Edits to a minibinder against a bacterial hemerythrin domain-containing protein

The target was a hemerythrin domain-containing protein from bacteria.

Target sequence: MKRSAELRGLSEEHHHGLVAARRLRLAAEGKAPLAEAIAWFLDAWRGQIQPHFRAEEEVLLPEFARARAPDDPLIVRTLTEHVGLRRAVRDLTQALEDTPQSDLGERQRLLAGEIGRALEAHIRFEERILFPAIESALLPAASGRLADLGREPSGGPRGGRIGCGLEGRARKLP

Starting binder sequence: MDEAFARAVFAVIILARYLYESEAGGIPGITREEFDRFYDRIDQAKSLEELREIEAELLRWLAARDR

Structure prediction before any mutation:
């Protein structure tokens, strides 16, 4: 299955996420410095991973839902995993705010391990199952819009439109 | 994680996107900046009640353009 240029860009971002996830897992196992792994992950979360989730949620999945259904099991799984990861990161952030970084303990270690495992599994699901299904279903229609939304820097040449007008304008969704 | 919550998140995102696409297409809706703020609120929501409040606000925007 050939991957479109825009999904290829998202797939390339997955490498950074897998590195962050692996560092968290190793740190939770006592095989790497925990504070450094968490700091690196949180920078990646803010700067890369959340924008990646946003591109999927605002553009990619709505286009896929148009070809399939809004309640397609792959869409529901993707969104459920995104919500779960966001909650786990909020829990980690709260734990860090409650504790000086020099006092990181079992709670932060367990949360880091959970996030690392969940993020790795989520990325592999996207690469092995979700993205191939989307490529099969969409055949070239959504690629340009995804690139506009997810890749335009603030002040860049184009503030792209968010979605496909076909979905948003022609349909009521709950 | 709760599938019902995830479905609600998606539904509210799609509604916000519809209003943004309307404005970009020349039909009264919400601007890109307003969409970004709605998205951030959806992303931070912790309960179905919060999502329903966001949805209600978006539905008021939709209703207002028919006047």
């Amino acid at each position: 299955m050939k991957r479109s240029a825009e999904l290829r860009g998202l797939s390339e971002e997955h490498h950074h996420g897998l590195v962050a996830a692996r560092r968290l897992r190793l740190a939770a196992e006592g095989k790497a410095p925990l504070a450094e792994a968490i700091a690196w992950f949180l920078d990646a979360w803010r700067g890369q991973i959340q924008p990646h989730f946003r591109a999927e949620e605002e553009v990619l999945l709505p286009e896929f839902a148009r070809a399939r259904a809004p309640d397609d099991p792959l869409i529901v799984r993707t969104l459920t995993e995104h919500v779960g990861l966001r909650r786990a990161v909020r829990d980690l952030t709260q734990a860090l705010e409650d504790t000086p970084q020099s006092d990181l303990g079992e709670r932060q270690r367990l949360l880091a391990g959970e996030i690392g495992r969940a993020l790795e599994a989520h990325i592999r699901f996207e690469e092995r199952i979700l993205f191939p299904a989307i490529e099969s279903a969409l055949l070239p229609a959504a690629s340009g819009r995804l690139a506009d939304l997810g890749r335009e820097p603030s002040g860049g040449p184009r503030g792209g439109r968010i979605g496909c007008g076909l979905e948003g304008r022609a349909r009521k969704l709950p | 994680m709760d599938e019902a919550f995830a479905r609600a998140v998606f539904a509210v995102i799609i509604l916000a996107r519809y209003l943004y696409e309307s404005e970009a297409g020349g039909i009264p809706g919400i601007t890109r900046e307003e969409f970004d703020r709605f998205y951030d609120r959806i992303d931070q929501a912790k309960s179905l009640e919060e999502l329903r409040e966001i949805e209600a606000e978006l539905l008021r925007w939709l209703a207002a353009r028919d006047r």

All structures and binding effects described here were computed, and none was measured.

The first mutant, I13D+Y39F, was predicted to diminish binding greatly relative to the starting design, which served as the initial reference. Ile13 in the binder's first helix had rested against target Glu57, while Tyr39 in its second helix had lain along target Arg54 and hydrogen-bonded to Glu57 and Arg86. The mutant could not be placed reliably on the target. Aspartate would bring a negative charge toward Glu57, and phenylalanine lacks the hydroxyl needed for those hydrogen bonds, so either edit could have been responsible.

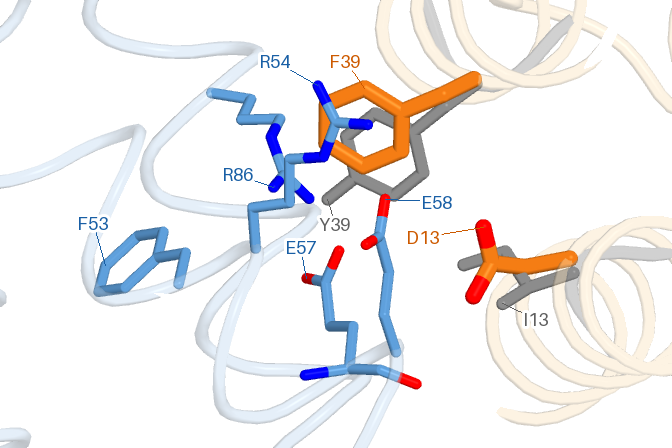
I13D+Y39F is overlaid on the reference pose near target Arg54, Glu57 and Arg86, with old side chains in gray, new ones in orange and target residues in blue. In every panel, a dashed line is a polar contact in that particular model; some don't hold up in repeat predictions, and the text doesn't count them.

Y20F+F35K gave a large predicted loss. Binder Tyr20, in the first helix, had made no lasting contact, whereas Phe35, in the second, had leaned on target Glu58. No dependable binding position emerged for the mutant. Lysine might seem a natural partner for glutamate, but it may have been a poor substitute for a broad aromatic ring. A contribution from Y20F could not be excluded.

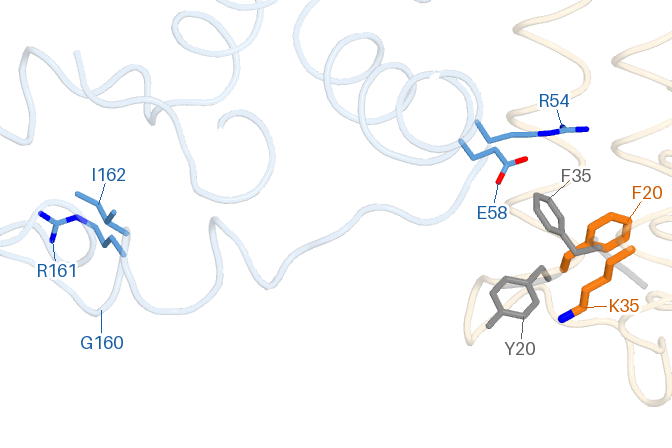
Y20F+F35K is shown with target Arg54, Glu58, Gly160, Arg161 and Ile162.

The E21N mutant was expected to be a weaker binder than the reference. Glu21, in the binder's first helix, had only grazed target Arg169. Asparagine found no regular partner, and the binder moved on the target. Loss of a loose attraction between opposite charges was a possible cause, although so faint a contact was thin evidence.

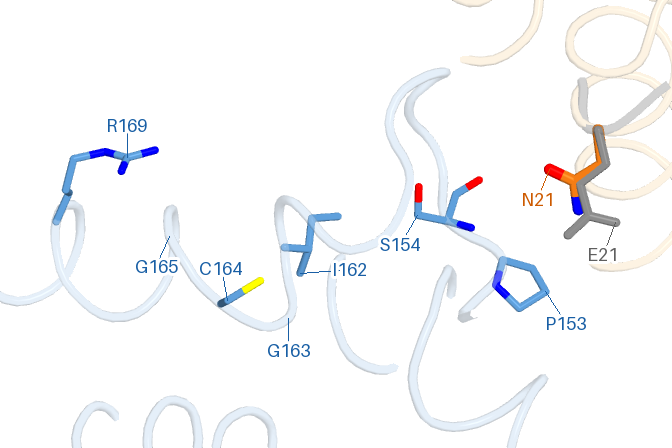
E21N is shown with nearby target residues, including Ile162, Cys164 and Arg169.

For F10H+Y20T, the prediction was a severe loss of binding. Phe10, in the binder's first helix, had nestled among target Leu61, Pro62, Ala65, Ile75 and Leu79, and the mutant had no trustworthy placement. The smaller, more polar histidine probably suited this hydrophobic patch poorly. However, binder Tyr20 was replaced too, and it could have mattered to the fold despite lacking a stable target contact.

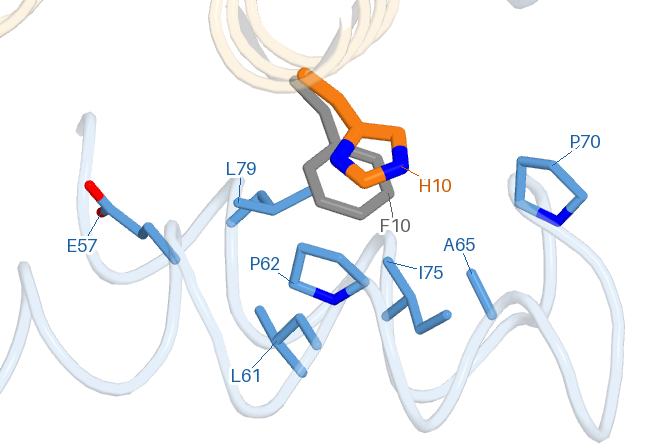
F10H is overlaid on the reference pose among target Leu61, Pro62, Ala65, Ile75 and Leu79.

D43T was predicted to boost binding, and this mutant became the reference. Asp43, in the binder's second helix, had both lain against target Arg86 and formed a salt bridge with it. Threonine kept the packing without the charge pair, and the binder repositioned. The contacts did not readily explain the gain, though an exposed salt bridge can be worth little once the cost of stripping water from its charges is paid.

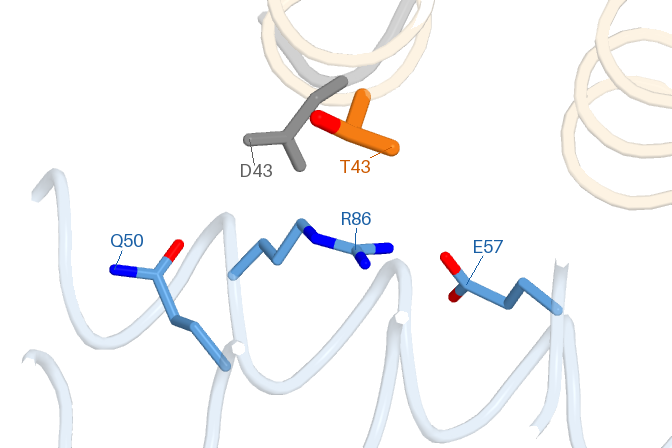
D43T is shown with target Gln50, Glu57 and Arg86.

Adding A6L to the new reference was expected to make a far weaker binder. Ala6, in the binder's first helix, had sat against target Leu79 and Thr80, and with leucine there the complex could not be modelled with confidence. Alanine lets two helices approach closely, so the larger side chain probably had no room.

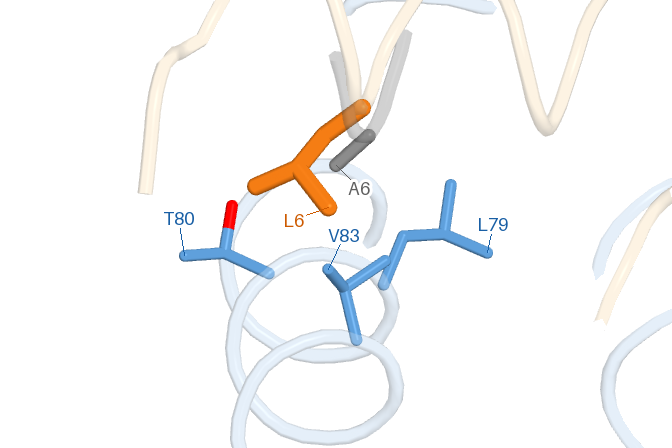
A6L is superimposed on the reference pose beside target Leu79, Thr80 and Val83.

R17Y was predicted to diminish binding sharply. Arg17, in the binder's first helix, had hydrogen-bonded to the backbone of target Glu58, rested on Pro62 and formed a salt bridge with Glu63, although it also lay near the target's positively charged Arg66. The mutant's position on the target was uncertain. A rigid, neutral ring presumably could not reproduce the reach and polar contacts of a flexible, basic side chain.

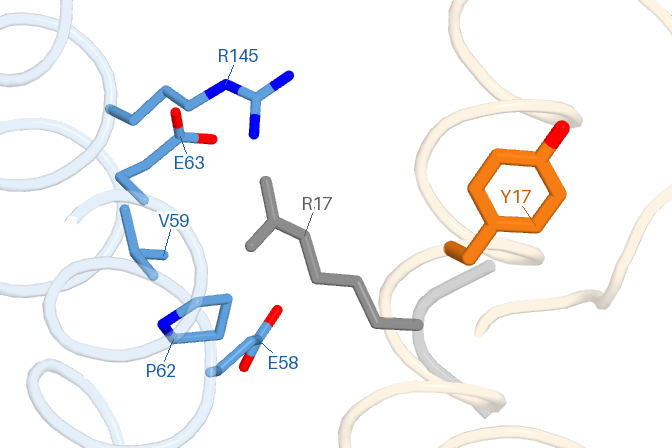
R17Y is overlaid on the reference pose near target Glu58, Pro62 and Glu63.

K46Q+E49A brought a predicted gain, and both edits joined D43T in the reference. Lys46, in a binder loop, had touched target Arg90, putting like charges close together. Glutamine preserved the contact without the charge, and the binder's placement changed. Relief of repulsion was the likeliest explanation. Position 49, in the binder's third helix, had no persistent target contact before or after, but its effect was not tested separately.

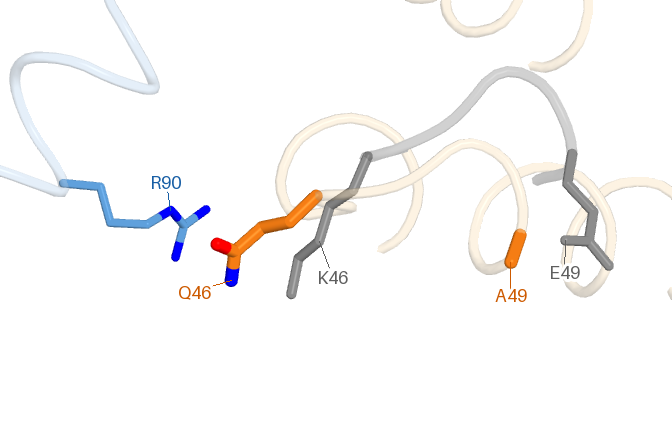
K46Q+E49A is shown with target Arg90.

Y18D+R32H left predicted binding about where it was and was not kept. Tyr18, in the binder's first helix, had just brushed target Arg169. Arg32, in its second helix, had formed a salt bridge with target Glu58 while sitting near target Arg54. Neither replacement engaged the target consistently, and the binder shifted. Losing an attraction and a repulsion together may have had little net effect.

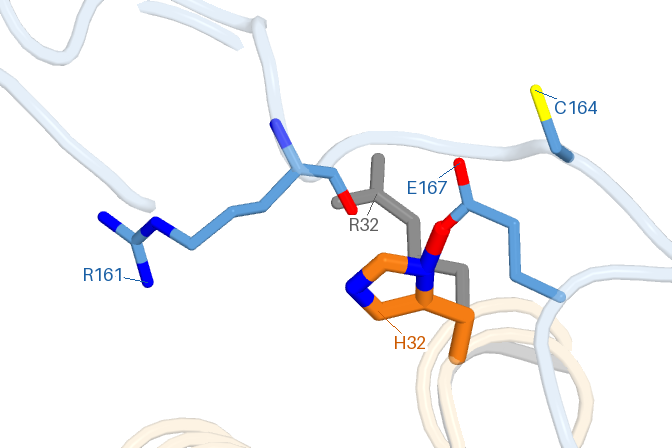
R32H is shown with the reference binder overlaid on the mutant's pose, alongside target Arg161, Cys164 and Glu167.

The D36N mutant was expected to bind about as well as the reference, which stayed in place. Asp36, in the binder's second helix, had made a salt bridge with target Arg54. Asparagine hydrogen-bonded to the same residue, with some movement of the binder. A neutral polar partner therefore seemed sufficient here.

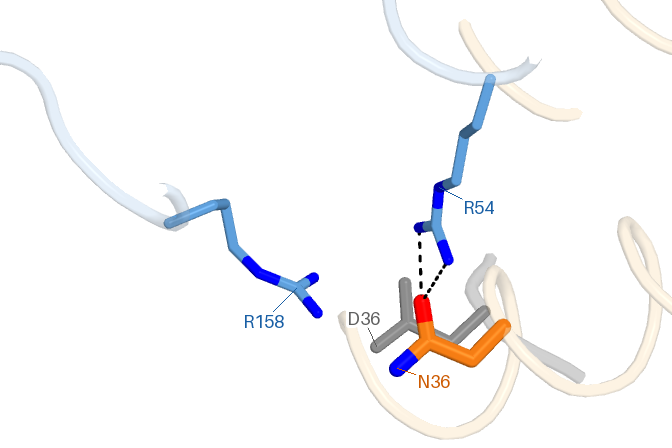
D36N is shown with target Arg54 and Arg158.

A large predicted loss followed from L15Y+F35L. Leu15, in the binder's first helix, had no regular target partner, while binder Phe35 had lain against target Glu58. The mutant yielded no reliable complex. As with the earlier lysine, removing the ring at position 35 accompanied a loss, which suggested that hydrophobicity alone was not enough. Still, a bulky tyrosine at position 15 might have disturbed the binder's own packing.

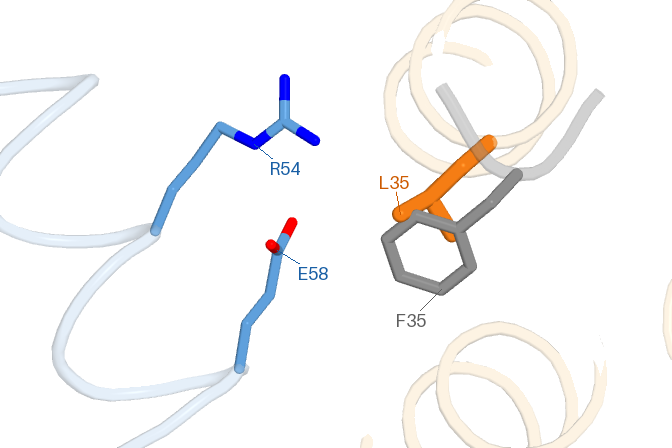
F35L is shown with target Arg54 and Glu58.

F35Y made no appreciable difference to predicted binding and was not carried forward. Binder Tyr35 kept the packing against target Glu58 and added a hydrogen bond to it. As the binder shifted, its Ile13 also reached Glu58, while its Arg32 lost both the salt bridge to that residue and its proximity to target Arg54. These changes may have balanced out, and the result was consistent with a preference for an aromatic ring at position 35.

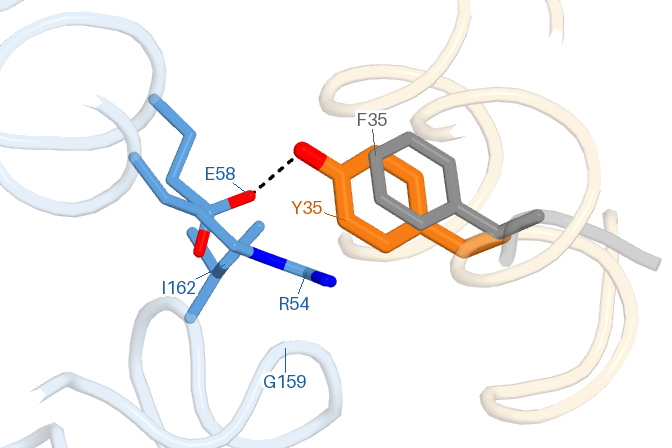
F35Y is shown with target Arg54, Glu58, Gly159 and Ile162.

With E21K+Q46A, predicted binding was essentially unchanged, and the reference was retained. Binder position 21 had no sustained target contact as either glutamate or lysine. Alanine at position 46 gave up the contact with target Arg90, and the binder moved. This fitted the idea that avoiding a positive charge beside Arg90 mattered more than touching it.

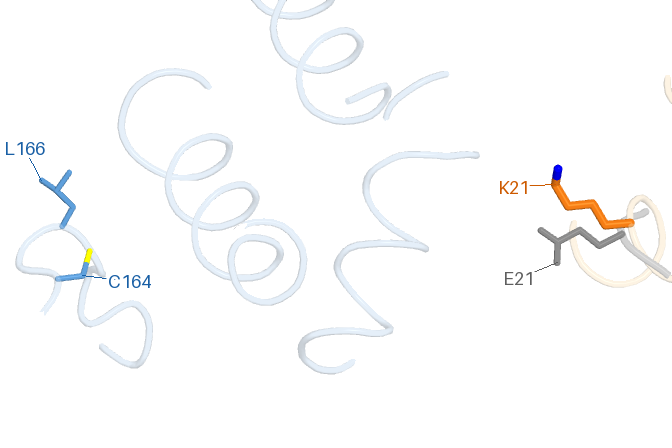
E21K is shown with target Cys164 and Leu166.

The I14L+R17K mutant was expected to be a stronger binder and became the reference. In the preceding reference, Ile14 of the binder's first helix had no stable target contact, whereas leucine reached target Pro62. Binder Lys17 retained arginine's hydrogen bond to the backbone of target Glu58 and its contact with Pro62. Leucine branches farther from the backbone than isoleucine and may have fitted the proline ring better, but the gain could not be assigned to either edit alone.

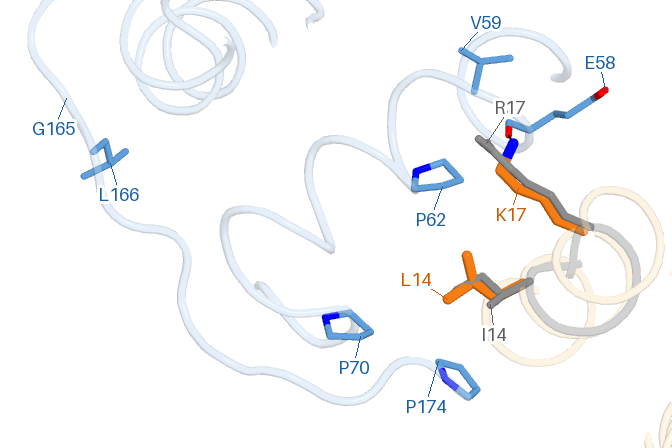
I14L+R17K is shown with target residues including Glu58, Val59, Pro62 and Pro70.

F10A produced a steep predicted loss. Binder Phe10 had filled the patch formed by target Leu61, Pro62, Ala65, Pro70, Ile75 and Leu79, while alanine only skimmed Pro70, Ile75 and Leu79. The binder moved, its Arg7 gaining a salt bridge with target Asp71, its Leu14 meeting target Pro70 and its Lys17 leaving target Pro62. The new contacts apparently could not compensate, and this single edit pointed to the buried ring as an anchor of the interface.

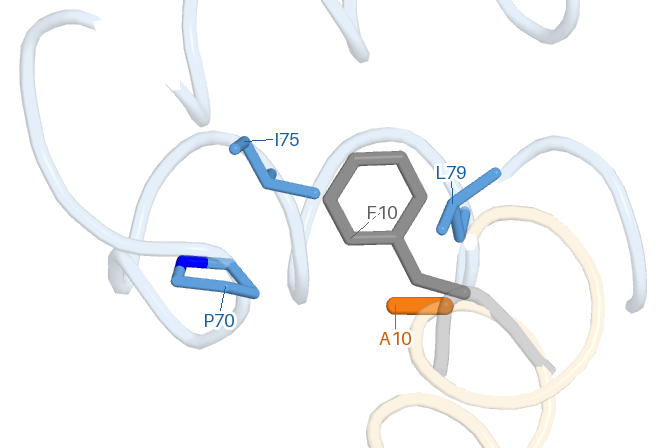
F10A is shown with the reference binder overlaid on the mutant's pose, beside target Pro70, Ile75 and Leu79.

I27H+D36N was predicted neither to boost nor to diminish binding appreciably, and it was not adopted. Position 27, in a binder loop, had no consistent target contact with either side chain. Binder Asn36 again replaced the salt bridge to target Arg54 with a hydrogen bond, and binder Leu14 picked up target Pro70. The charge at position 36 once more appeared dispensable.

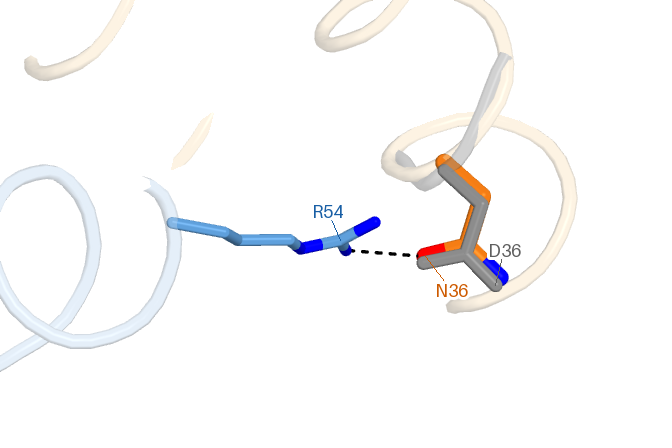
D36N is shown beside target Arg54.

R7W was expected to give a much weaker binder. Arg7, in the binder's first helix, had lain against target Val76, but tryptophan settled against target Pro70 and Asp71 instead. The binder shifted, and its Phe10 lost contact with target Ala65 and Pro70. The bulky new ring seemed to have made its contacts at the expense of the neighboring anchor.

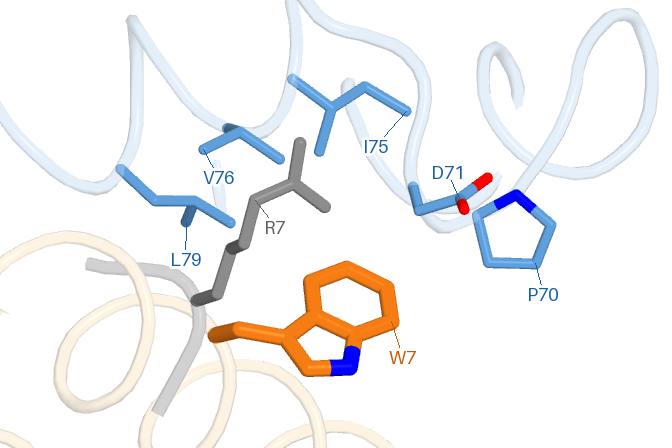
R7W is shown with target Pro70, Asp71, Ile75, Val76 and Leu79.

The best design overall carried I14L+R17K+D43T+K46Q+E49A. It was expected to be a far stronger binder than the starting design, and its interface was modelled with confidence.

Final binder sequence: MDEAFARAVFAVILLAKYLYESEAGGIPGITREEFDRFYDRITQAQSLAELREIEAELLRWLAARDR

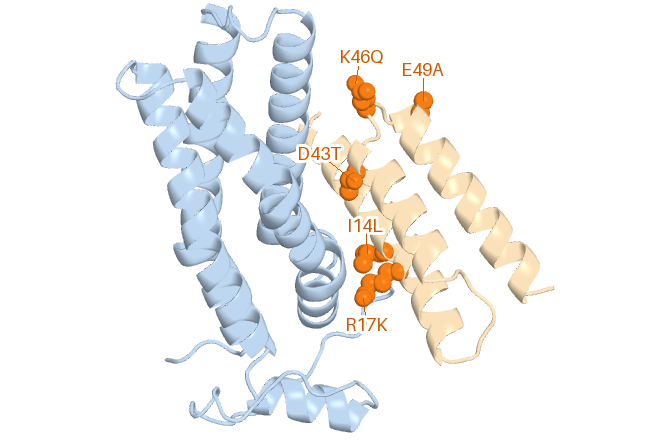
The whole final complex is shown with the target in pale blue, the binder in pale orange and the side chains that differ from the start as orange spheres.

Taken together, the predictions favored a binder whose first helix fitted closely against the target's hydrophobic surface. That meant phenylalanine at binder position 10, in the patch around target Leu61, Ile75 and Leu79, and a small residue at position 6, against target Leu79 and Thr80. Arginine suited position 7, beside target Val76. Leucine at 14 and lysine at 17 were favored as a pair near target Pro62, with position 17 appearing to need a flexible, basic side chain that could reach the backbone of target Glu58.

Along the binder's second helix and the following loop, the predictions favored an aromatic ring at 35 against target Glu58, threonine at 43 against target Arg86 and a neutral residue at 46 near target Arg90. Either aspartate or asparagine at 36 served as a partner for target Arg54. Binder Ile13 and Tyr39 were best retained around target Glu57, although they were only changed together. The clearest things to avoid were shrinking binder Phe10, adding bulk at 6 or 7 and placing tyrosine at 17, with a smaller predicted cost for asparagine at 21. Paired edits also cautioned, less directly, against a polar residue at 10, an acid at 13, a nonaromatic residue at 35 and replacement of binder Leu15 or Tyr20.